# Antibody variants against a bacterial rhodanese-like domain protein

The starting design is an antibody Fv that sits on several helices and loops of a bacterial rhodanese-like domain protein. All structures shown, and every gain, loss or neutral effect described, are computational estimates rather than measurements. Residues are numbered sequentially along each chain.

Target: MKTIDLAALRAALASSGAAMLLEALPERYFREGHLPGAVHFPHDNVAARAAAVLPDRRARIVVYCASDTCKNSHQAAEELVRLGYEDVAVFVGGKKEWLAAGLPLETEVR

Starting design: VH: QVQLVQSGAEVKKPGASVKVSCKASGYTFTHYDDNWVRQAPRQGLEWMGMIIDVIDTPRYAQKFKDRVTMTRDTSTSTVYMELSSLRSEDTAVYYCAREPPIFSSEGGMRYWGQGTLVTVSS VL: DIVMTQTPLSLSVTPGQPASISCRSSESLLGTNGKTELYWYLHKPGQPPQLLIYLASNRASGVPDRFSGSGSGTDFTLKISRVEAEDVGVYYCMQGIQILLTFGGGTKVEIK

The predicted pose of the binder on its target:
């Protein structure tokens, strides 16, 4: 599974063709705070939601969850690859690494 | 399977504090959230707060936030709930409860301790 | 805080008869992933609470199939198709859509 580090993620989010950033955690964790621009995308409902949330199979996709020991993001990413998504990476450090770097979370649900 | 074993019953006077422990055993690891729920006599279940594993941070129900402290000691697999400035209405059975791991597609408080009776009397 | 309102406060049921418990939330419990964050617990005398239903309609492991949950949005129902003596206790709904979890007031079920 392709991975992306914090610096590369921040660069990807800053570009005008920004990646689709997906949080693979239960809803209440997303509501408590998520990376800016993230879309809630739990690992256990990928096949049911993928077409609606990610209509372009060529889109640049980054999936994250809690920390480097959280498997939810890898599981979601692997299912996306199985479904034919071409550019999927995991931000392994997750929400914990983002917070440890002093970066803000967003609480807005859209 | 996770087993949660709580500290024994306590009798306290108004104004004191109580610290209840909850030790997890039967499994190690990973990414559990730990909740505290109480039931006063002839009352319903009342959620007091939780420790959110993802960010290792407690969140408290508004009613308790000025009086409750929840902590976790990962080296002993033990969580604690301390309630200060006790009043007679704090007489209740206090439960720790653990949710399934965050990689599970389930939710809710699946694992419960046996309960700890705290009696506050003058 | 999301308020959870249960009705009735108590039921007295003849063994073998059905029971139905209602729960209403002050806000929608529908998550952005299409799952409904509503849970049912049973608190039997002398035991810790036990999870019966998760995500509105799924039975927890070991829960008999006479228990069923339904509903969406803000209106939910727990049904017991045939009440047995072991079903005595207080039933609670709970929302899990936000970290600040809240329980309903409870419904006591007794056998006549």
């Amino acid at each position: 599974m392709k991975t992306i580090d914090l610096a590369a993620l921040r660069a990807a989010l800053a570009s005008s063709g920004a990646a689709m950033l997906l949080e693979a955690l239960p809803e209440r964790y997303f509501r408590e705070g998520h990376l800016p621009g993230a879309v809630h995308f739990p690992h256990d409902n990928v096949a049911a939601r993928a077409a609606a949330v990610l209509p372009d199979r060529r889109a640049r996709i980054v999936v994250y969850c809690a920390s480097d020991t959280c498997k939810n993001s890898h599981q979601a990413a692997e299912e996306l690859v199985r479904l034919g998504y071409e550019d999927v990476a995991v931000f392994v450090g997750g929400k914990k690494e983002w917070l440890a770097a002093g970066l803000p979370l967003e609480t807005e649900v859209r | 399977q996770v087993q949660l074993v709580q500290s024994g019953a306590e009798v306290k006077k108004p104004g004191a504090s109580v610290k209840v422990s909850c030790k997890a055993s039967g499994y190690t690891f990973t990414h559990y959230d730990d909740n505290w729920v109480r039931q006063a006599p002839r009352q319903g279940l009342e959620w007091m707060g939780m420790i959110i594993d993802v960010i290792d941070t407690p969140r408290y129900a508004q009613k308790f936030k000025d009086r409750v402290t929840m902590t976790r000691d990962t080296s002993t697999s033990t969580v604690y709930m301390e309630l200060s400035s006790l009043r007679s209405e704090d007489t209740a059975v206090y439960y720790c409860a653990r949710e399934p791991p965050i990689f599970s597609s389930e939710g809710g408080m699946r694992y419960w301790g046996q309960g700890t009776l705290v009696t506050v009397s003058s | 805080d999301i308020v959870m309102t249960q009705t009735p406060l108590s039921l007295s049921v003849t063994p073998g008869q059905p029971a139905s418990i209602s729960c209403r939330s002050s806000e929608s419990l529908l998550g952005t992933n299409g799952k409904t964050e509503l849970y049912w617990y049973l608190h039997k005398p002398g035991q810790p609470p036990q999870l019966l239903i998760y995500l509105a309609s799924n039975r927890a492991s070991g829960v008999p199939d006479r228990f069923s949950g339904s509903g969406s949005g803000t209106d939910f129902t727990l049904k017991i198709s045939r009440v047995e003596a072991e079903d005595v206790g207080v039933y609670y709904c709970m929302q899990g859509i936000q970290i600040l979890l809240t329980f309903g007031g409870g419904t006591k079920v007794e056998i006549k």

Heavy-chain D33, I52, V54 and I102 gather around target Y29. Heavy-chain D33 and E99 form salt bridges with target R28, and heavy-chain R59 forms one with target E32. Light-chain T32, N33 and K35 engage target E27 and the stretch from H40 to R49, while light-chain I97 and I99 lie against the helix carrying target E27 to E32.

## Around target R28 and Y29

The first mutant changes I to D at light-chain position 99, and it is predicted to bind far worse than the starting design. The isoleucine rests against target R28 and E32. The mutant cannot be placed reliably on the target, so its contacts are unknown, but lost packing and a negative charge near target E32 are plausible causes.

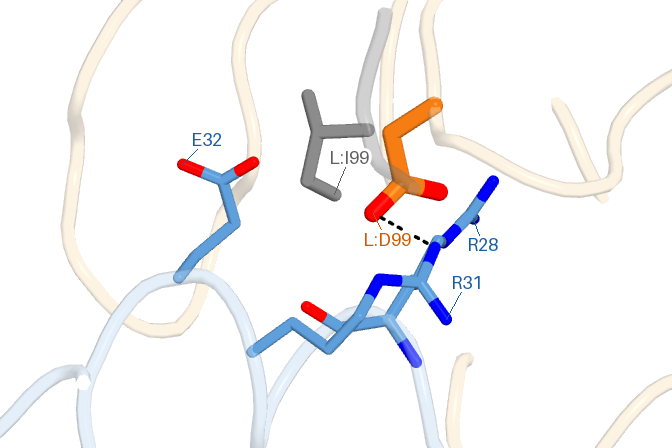
I to D at light-chain position 99, with the old side chain in gray, the new one in orange and target R28, R31 and E32 in blue. Throughout, dashed lines are the polar contacts of just the one model drawn; the discussion ignores those that don't recur across predictions.

Changing E to R at heavy-chain position 99 is computed to be roughly binding-neutral, and the edit is not kept. The salt bridge to target R28 gives way to neighbouring positive charges. The new arginine also packs against target R28, and heavy-chain I102 gains contact with target P26, which may offset the repulsion.

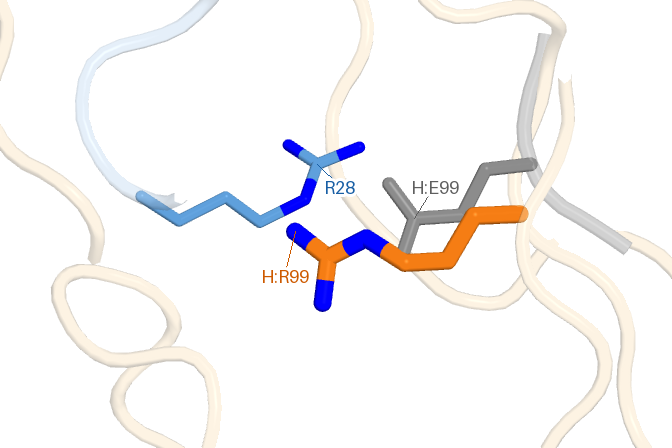
E to R at heavy-chain position 99, beside target R28.

Should I be changed to F at heavy-chain position 102, the target is expected to be held about as tightly. Isoleucine touches target Y29 and has a backbone hydrogen bond with target N72. Phenylalanine loses that bond but spreads over target L25, P26, Y29, A66 and C70. The trade appears even, and isoleucine stays.

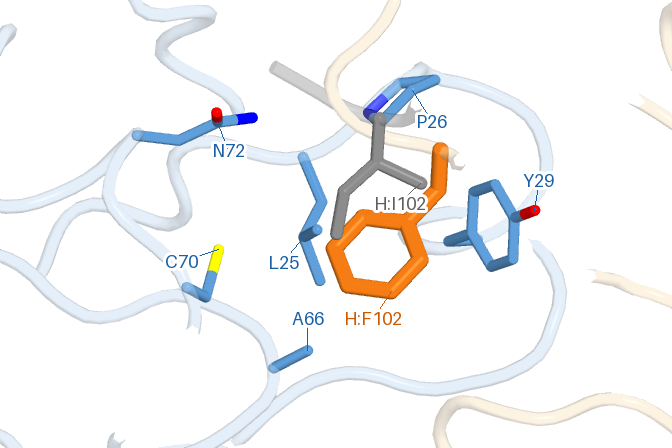
I to F at heavy-chain position 102, among target L25, P26, Y29, A66, C70 and N72.

A mutant combining D to M at heavy-chain position 33 with T to N at light-chain position 32 is predicted to bind about as well as the starting design. Methionine still lies against target Y29 but cannot make the aspartate's hydrogen bond to it or the salt bridge to target R28. Asparagine retains packing and a backbone hydrogen bond with target E27, while the threonine's other bonds, to target E27, H40 and R49, disappear. The contacts do not explain why these losses are tolerated, and neither edit is kept.

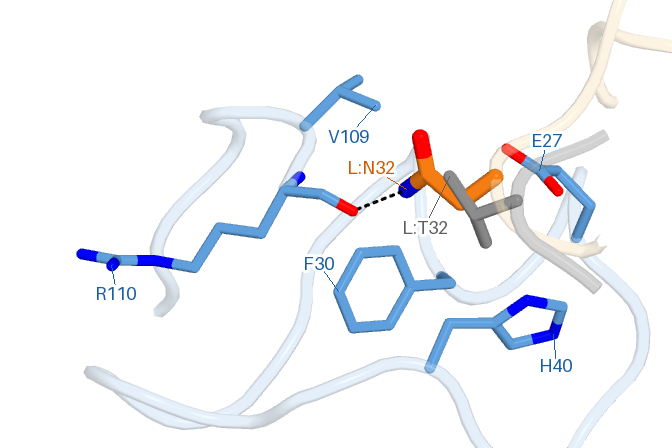
T to N at light-chain position 32, with target E27, F30 and H40.

## The second and third heavy-chain loops

Changing V to F at heavy-chain position 54 helps predicted binding, and this mutant becomes the best design so far. Valine contacts target Y29 and A66, and phenylalanine keeps both while also reaching target K95. The ring probably covers more nonpolar surface, which can include the hydrocarbon stem of a lysine.

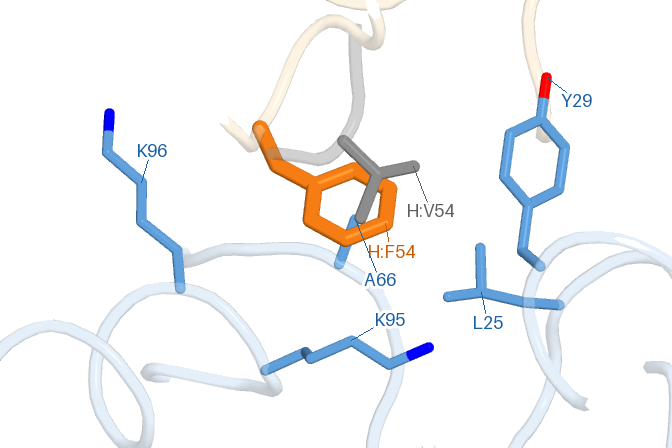
V to F at heavy-chain position 54, with target L25, Y29, A66, K95 and K96.

Should F then be changed to N at heavy-chain position 54, the modelled hold on the target weakens. Asparagine forms a hydrogen bond with target T69 but gives up the packing against target Y29, A66 and K95. The polar contact seems a poor substitute, so phenylalanine remains.

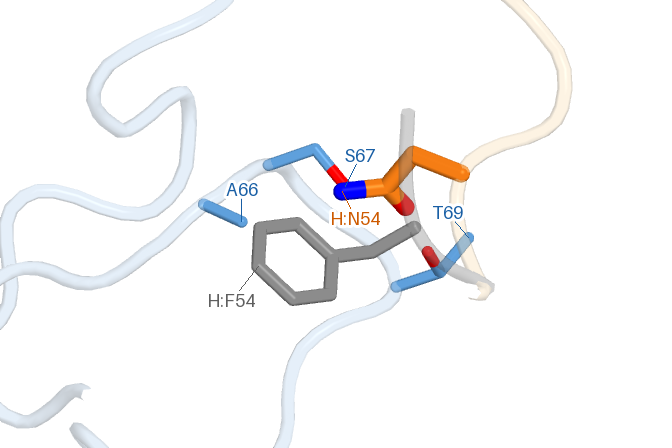
F to N at heavy-chain position 54, with the old binder laid onto the new pose near target A66, S67 and T69.

Next to the best design so far, the mutant with S to D at heavy-chain position 105 is predicted to bind about equally well, and it is set aside. Serine only grazes target D44, and aspartate puts a like charge beside it. Water may screen the repulsion at such a peripheral position.

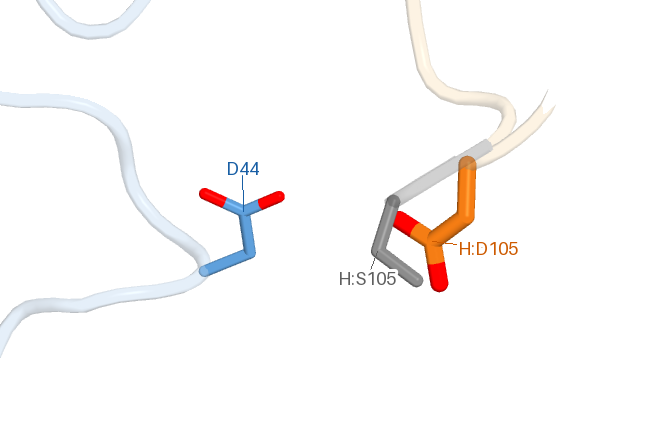
S to D at heavy-chain position 105, beside target D44.

Changing F to G at heavy-chain position 54 hinders computed binding and is not adopted. Without a side chain, glycine merely brushes target A66, S67, T69 and K96. As with asparagine, the likely cost is the ring's lost packing.

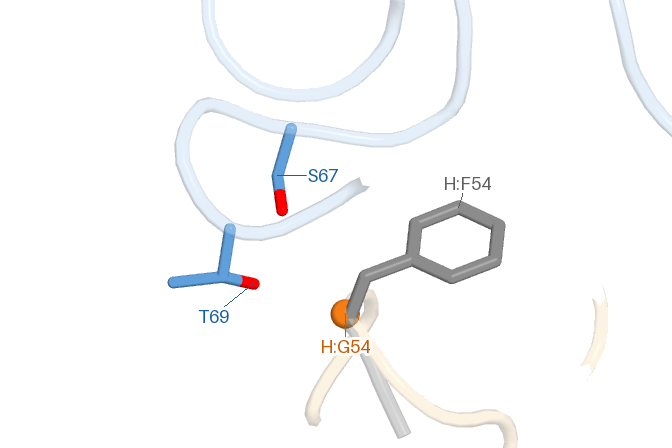
F to G at heavy-chain position 54, with the old binder laid onto the new pose near target S67 and T69.

## Around target E27 and D44

If I is changed to D at light-chain position 97, the target is expected to be held more weakly, so isoleucine stays. It lies against target E27 and R31, whereas aspartate forms a salt bridge with R31 but also comes close to the negative E27. Light-chain T32 loses a hydrogen bond to that glutamate too. Repulsion and lost contacts apparently outweigh the new charge pair.

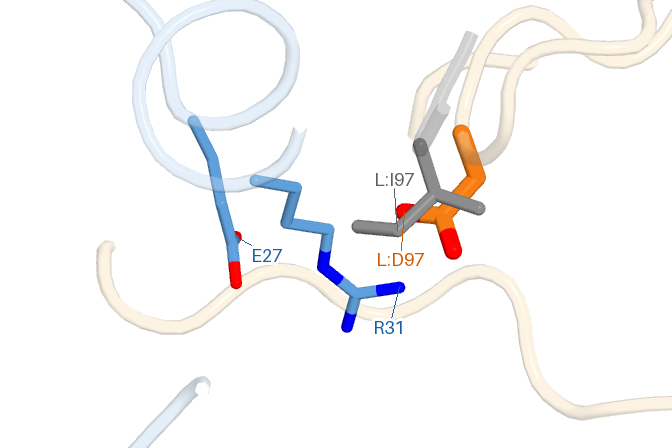
I to D at light-chain position 97, with target E27 and R31.

The mutant with G to S at light-chain position 31 is predicted to bind better than the best design so far and takes its place. Glycine scarcely reaches target E27, while serine packs against it and donates a hydrogen bond. The small hydroxyl side chain seems to suit this carboxylate, even though light-chain T32 gives up a hydrogen bond to it.

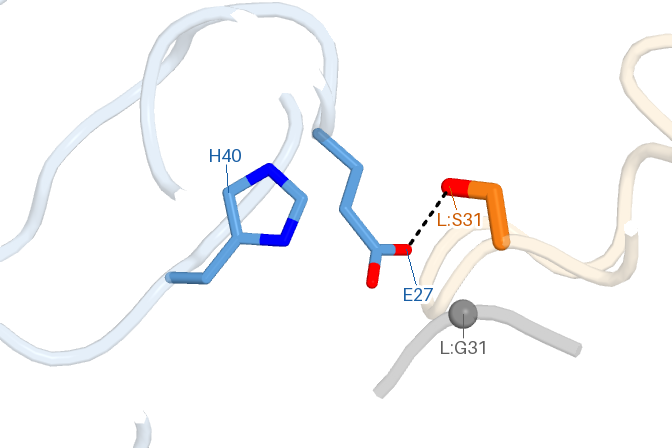
G to S at light-chain position 31, with target E27 and H40.

Changing I to L at both heavy-chain position 102 and light-chain position 97 hinders predicted binding, and neither edit is kept. The heavy-chain leucine still meets target Y29, the light-chain leucine still meets target E27 and R31, and light-chain Q98 gains a hydrogen bond to target R31. These contacts do not account for the decline, which cannot be assigned to either edit.

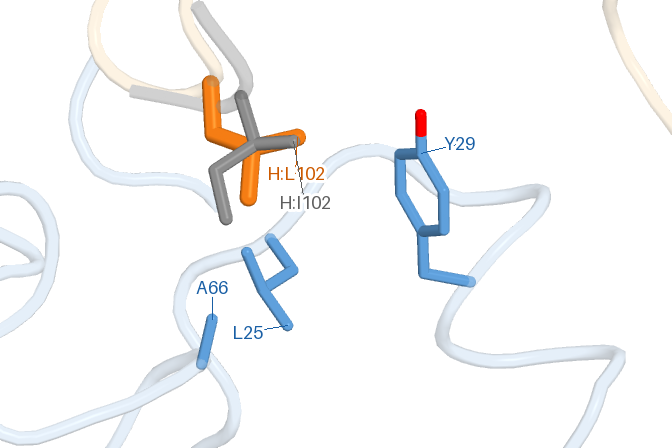
I to L at heavy-chain position 102, with target L25, Y29 and A66.

Should N to S at light-chain position 33 be combined with L to S at light-chain position 101, the computed hold weakens. Light-chain S33 preserves the asparagine's contacts with target P42 and N45 but lacks its hydrogen bond to target D44. Light-chain S101 loses the leucine's faint contact with target R28, and the bond from light-chain S31 to target E27 also goes. Either edit could be responsible, and both are dropped.

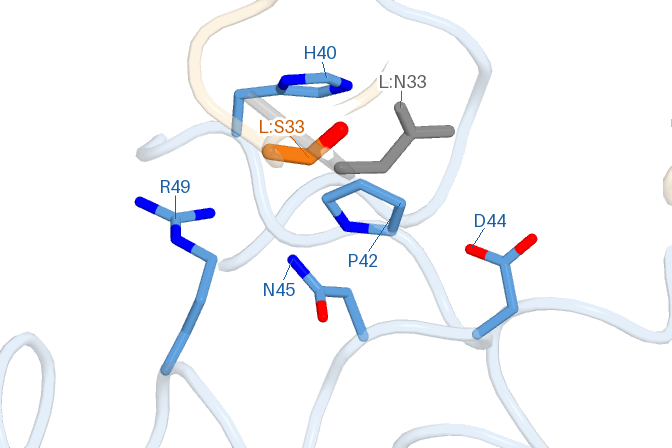
N to S at light-chain position 33, with target H40, P42, D44, N45 and R49.

## The heavy-chain rim and the first light-chain loop

Compared with the best design so far, the mutant with F to D at heavy-chain position 103 is predicted to bind about equally well, so that design stands. Both side chains only skim target H43, K71 and N72, which may be why such different chemistry matters so little.

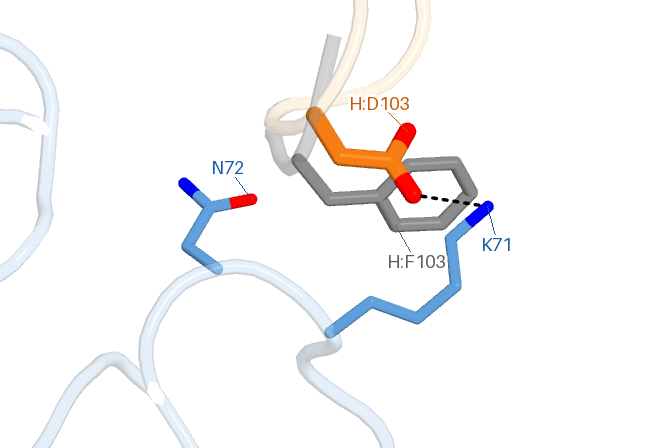
F to D at heavy-chain position 103, beside target K71 and N72.

Changing S to N at light-chain position 31 hinders modelled binding, and serine is retained. Asparagine loses the serine's hydrogen bond and packing with target E27. Light-chain T32 picks up both, but light-chain N33 loses its backbone hydrogen bond with target N45. This position seems to need a polar group with more reach than glycine and less bulk than asparagine.

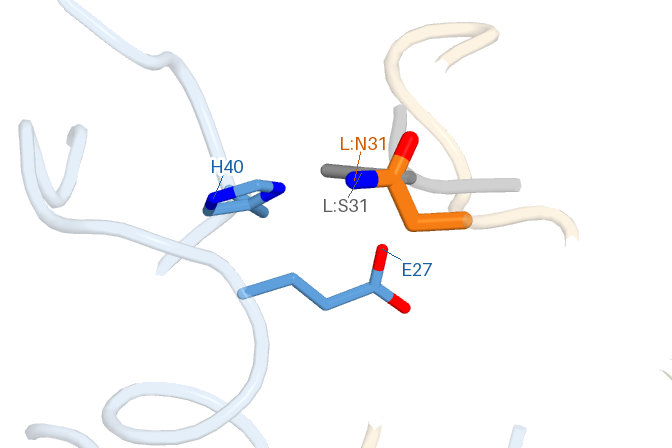
S to N at light-chain position 31, with target E27 and H40.

If I is changed to L at heavy-chain position 55, the target is expected to be held about as tightly, and the edit is left out. In the best design so far, this isoleucine has no persistent target contact, and leucine only brushes target K95 and L99. Little packing appears to be at stake.

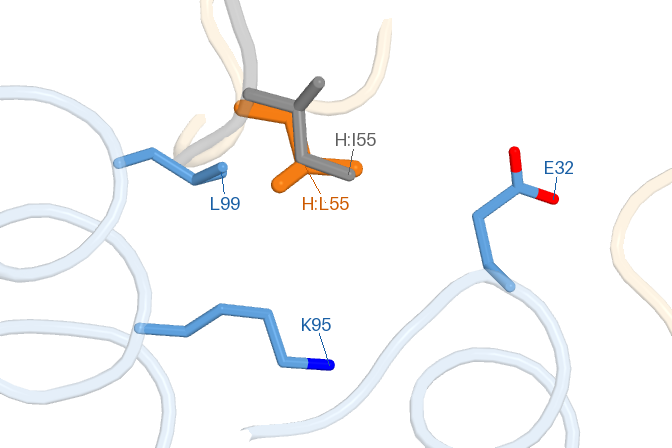
I to L at heavy-chain position 55, with target E32, K95 and L99.

A mutant pairing F to D at heavy-chain position 103 with T to S at light-chain position 36 is predicted to bind better than the best design so far, and both edits are kept. Aspartate now packs against target K71, which phenylalanine only skims, and the opposite charges may help. Light-chain position 36 has no lasting target contact before or after. Since the aspartate alone is neutral, the serine may act indirectly, by itself or together with the aspartate.

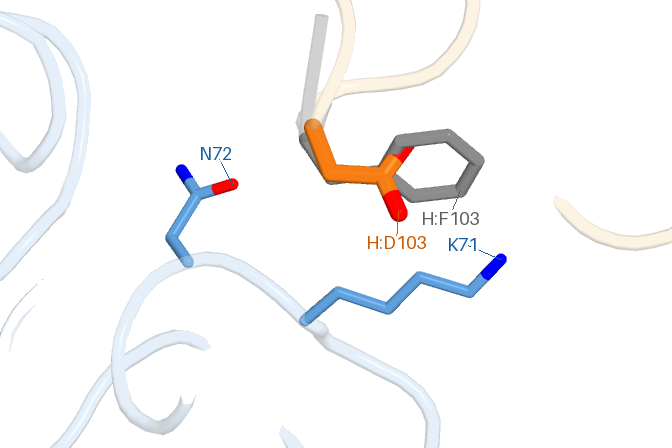
F to D at heavy-chain position 103, with target K71 and N72.

## The interface as a whole

The best design overall carries V to F at heavy-chain position 54, F to D at heavy-chain position 103, G to S at light-chain position 31 and T to S at light-chain position 36. It is predicted to bind far better than the starting design, and its interface is modelled with confidence.

Final design: VH: QVQLVQSGAEVKKPGASVKVSCKASGYTFTHYDDNWVRQAPRQGLEWMGMIIDFIDTPRYAQKFKDRVTMTRDTSTSTVYMELSSLRSEDTAVYYCAREPPIDSSEGGMRYWGQGTLVTVSS VL: DIVMTQTPLSLSVTPGQPASISCRSSESLLSTNGKSELYWYLHKPGQPPQLLIYLASNRASGVPDRFSGSGSGTDFTLKISRVEAEDVGVYYCMQGIQILLTFGGGTKVEIK

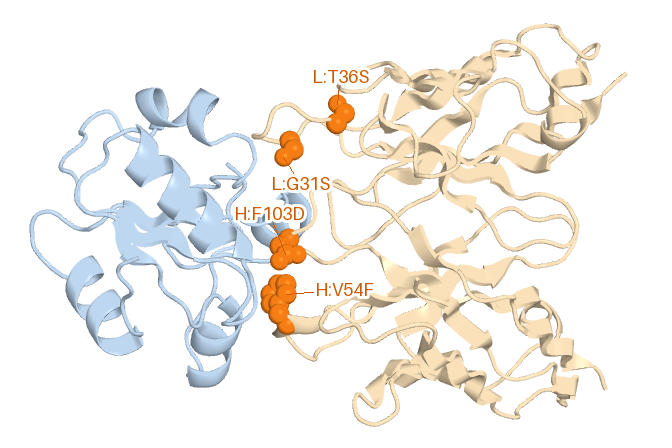
The whole final complex, with the target in pale blue, the binder in pale orange and side chains that differ from the start as orange spheres.

The predictions favor an aromatic ring at heavy-chain position 54, spanning target Y29, A66 and K95, and a small hydrogen-bond donor, serine, at light-chain position 31 facing target E27. They also favor nonpolar isoleucines at light-chain positions 97 and 99, although the target residues beneath them are charged. Support for keeping light-chain N33 near target D44, and for heavy-chain D103 with light-chain S36, comes only from paired edits. Heavy-chain positions 55, 99, 102 and 105 tolerate the single edits tried. The predictions argue against glycine or asparagine at heavy-chain position 54 or light-chain position 31, the paired leucines at heavy-chain position 102 and light-chain position 97, and aspartate at light-chain position 97 or, above all, 99.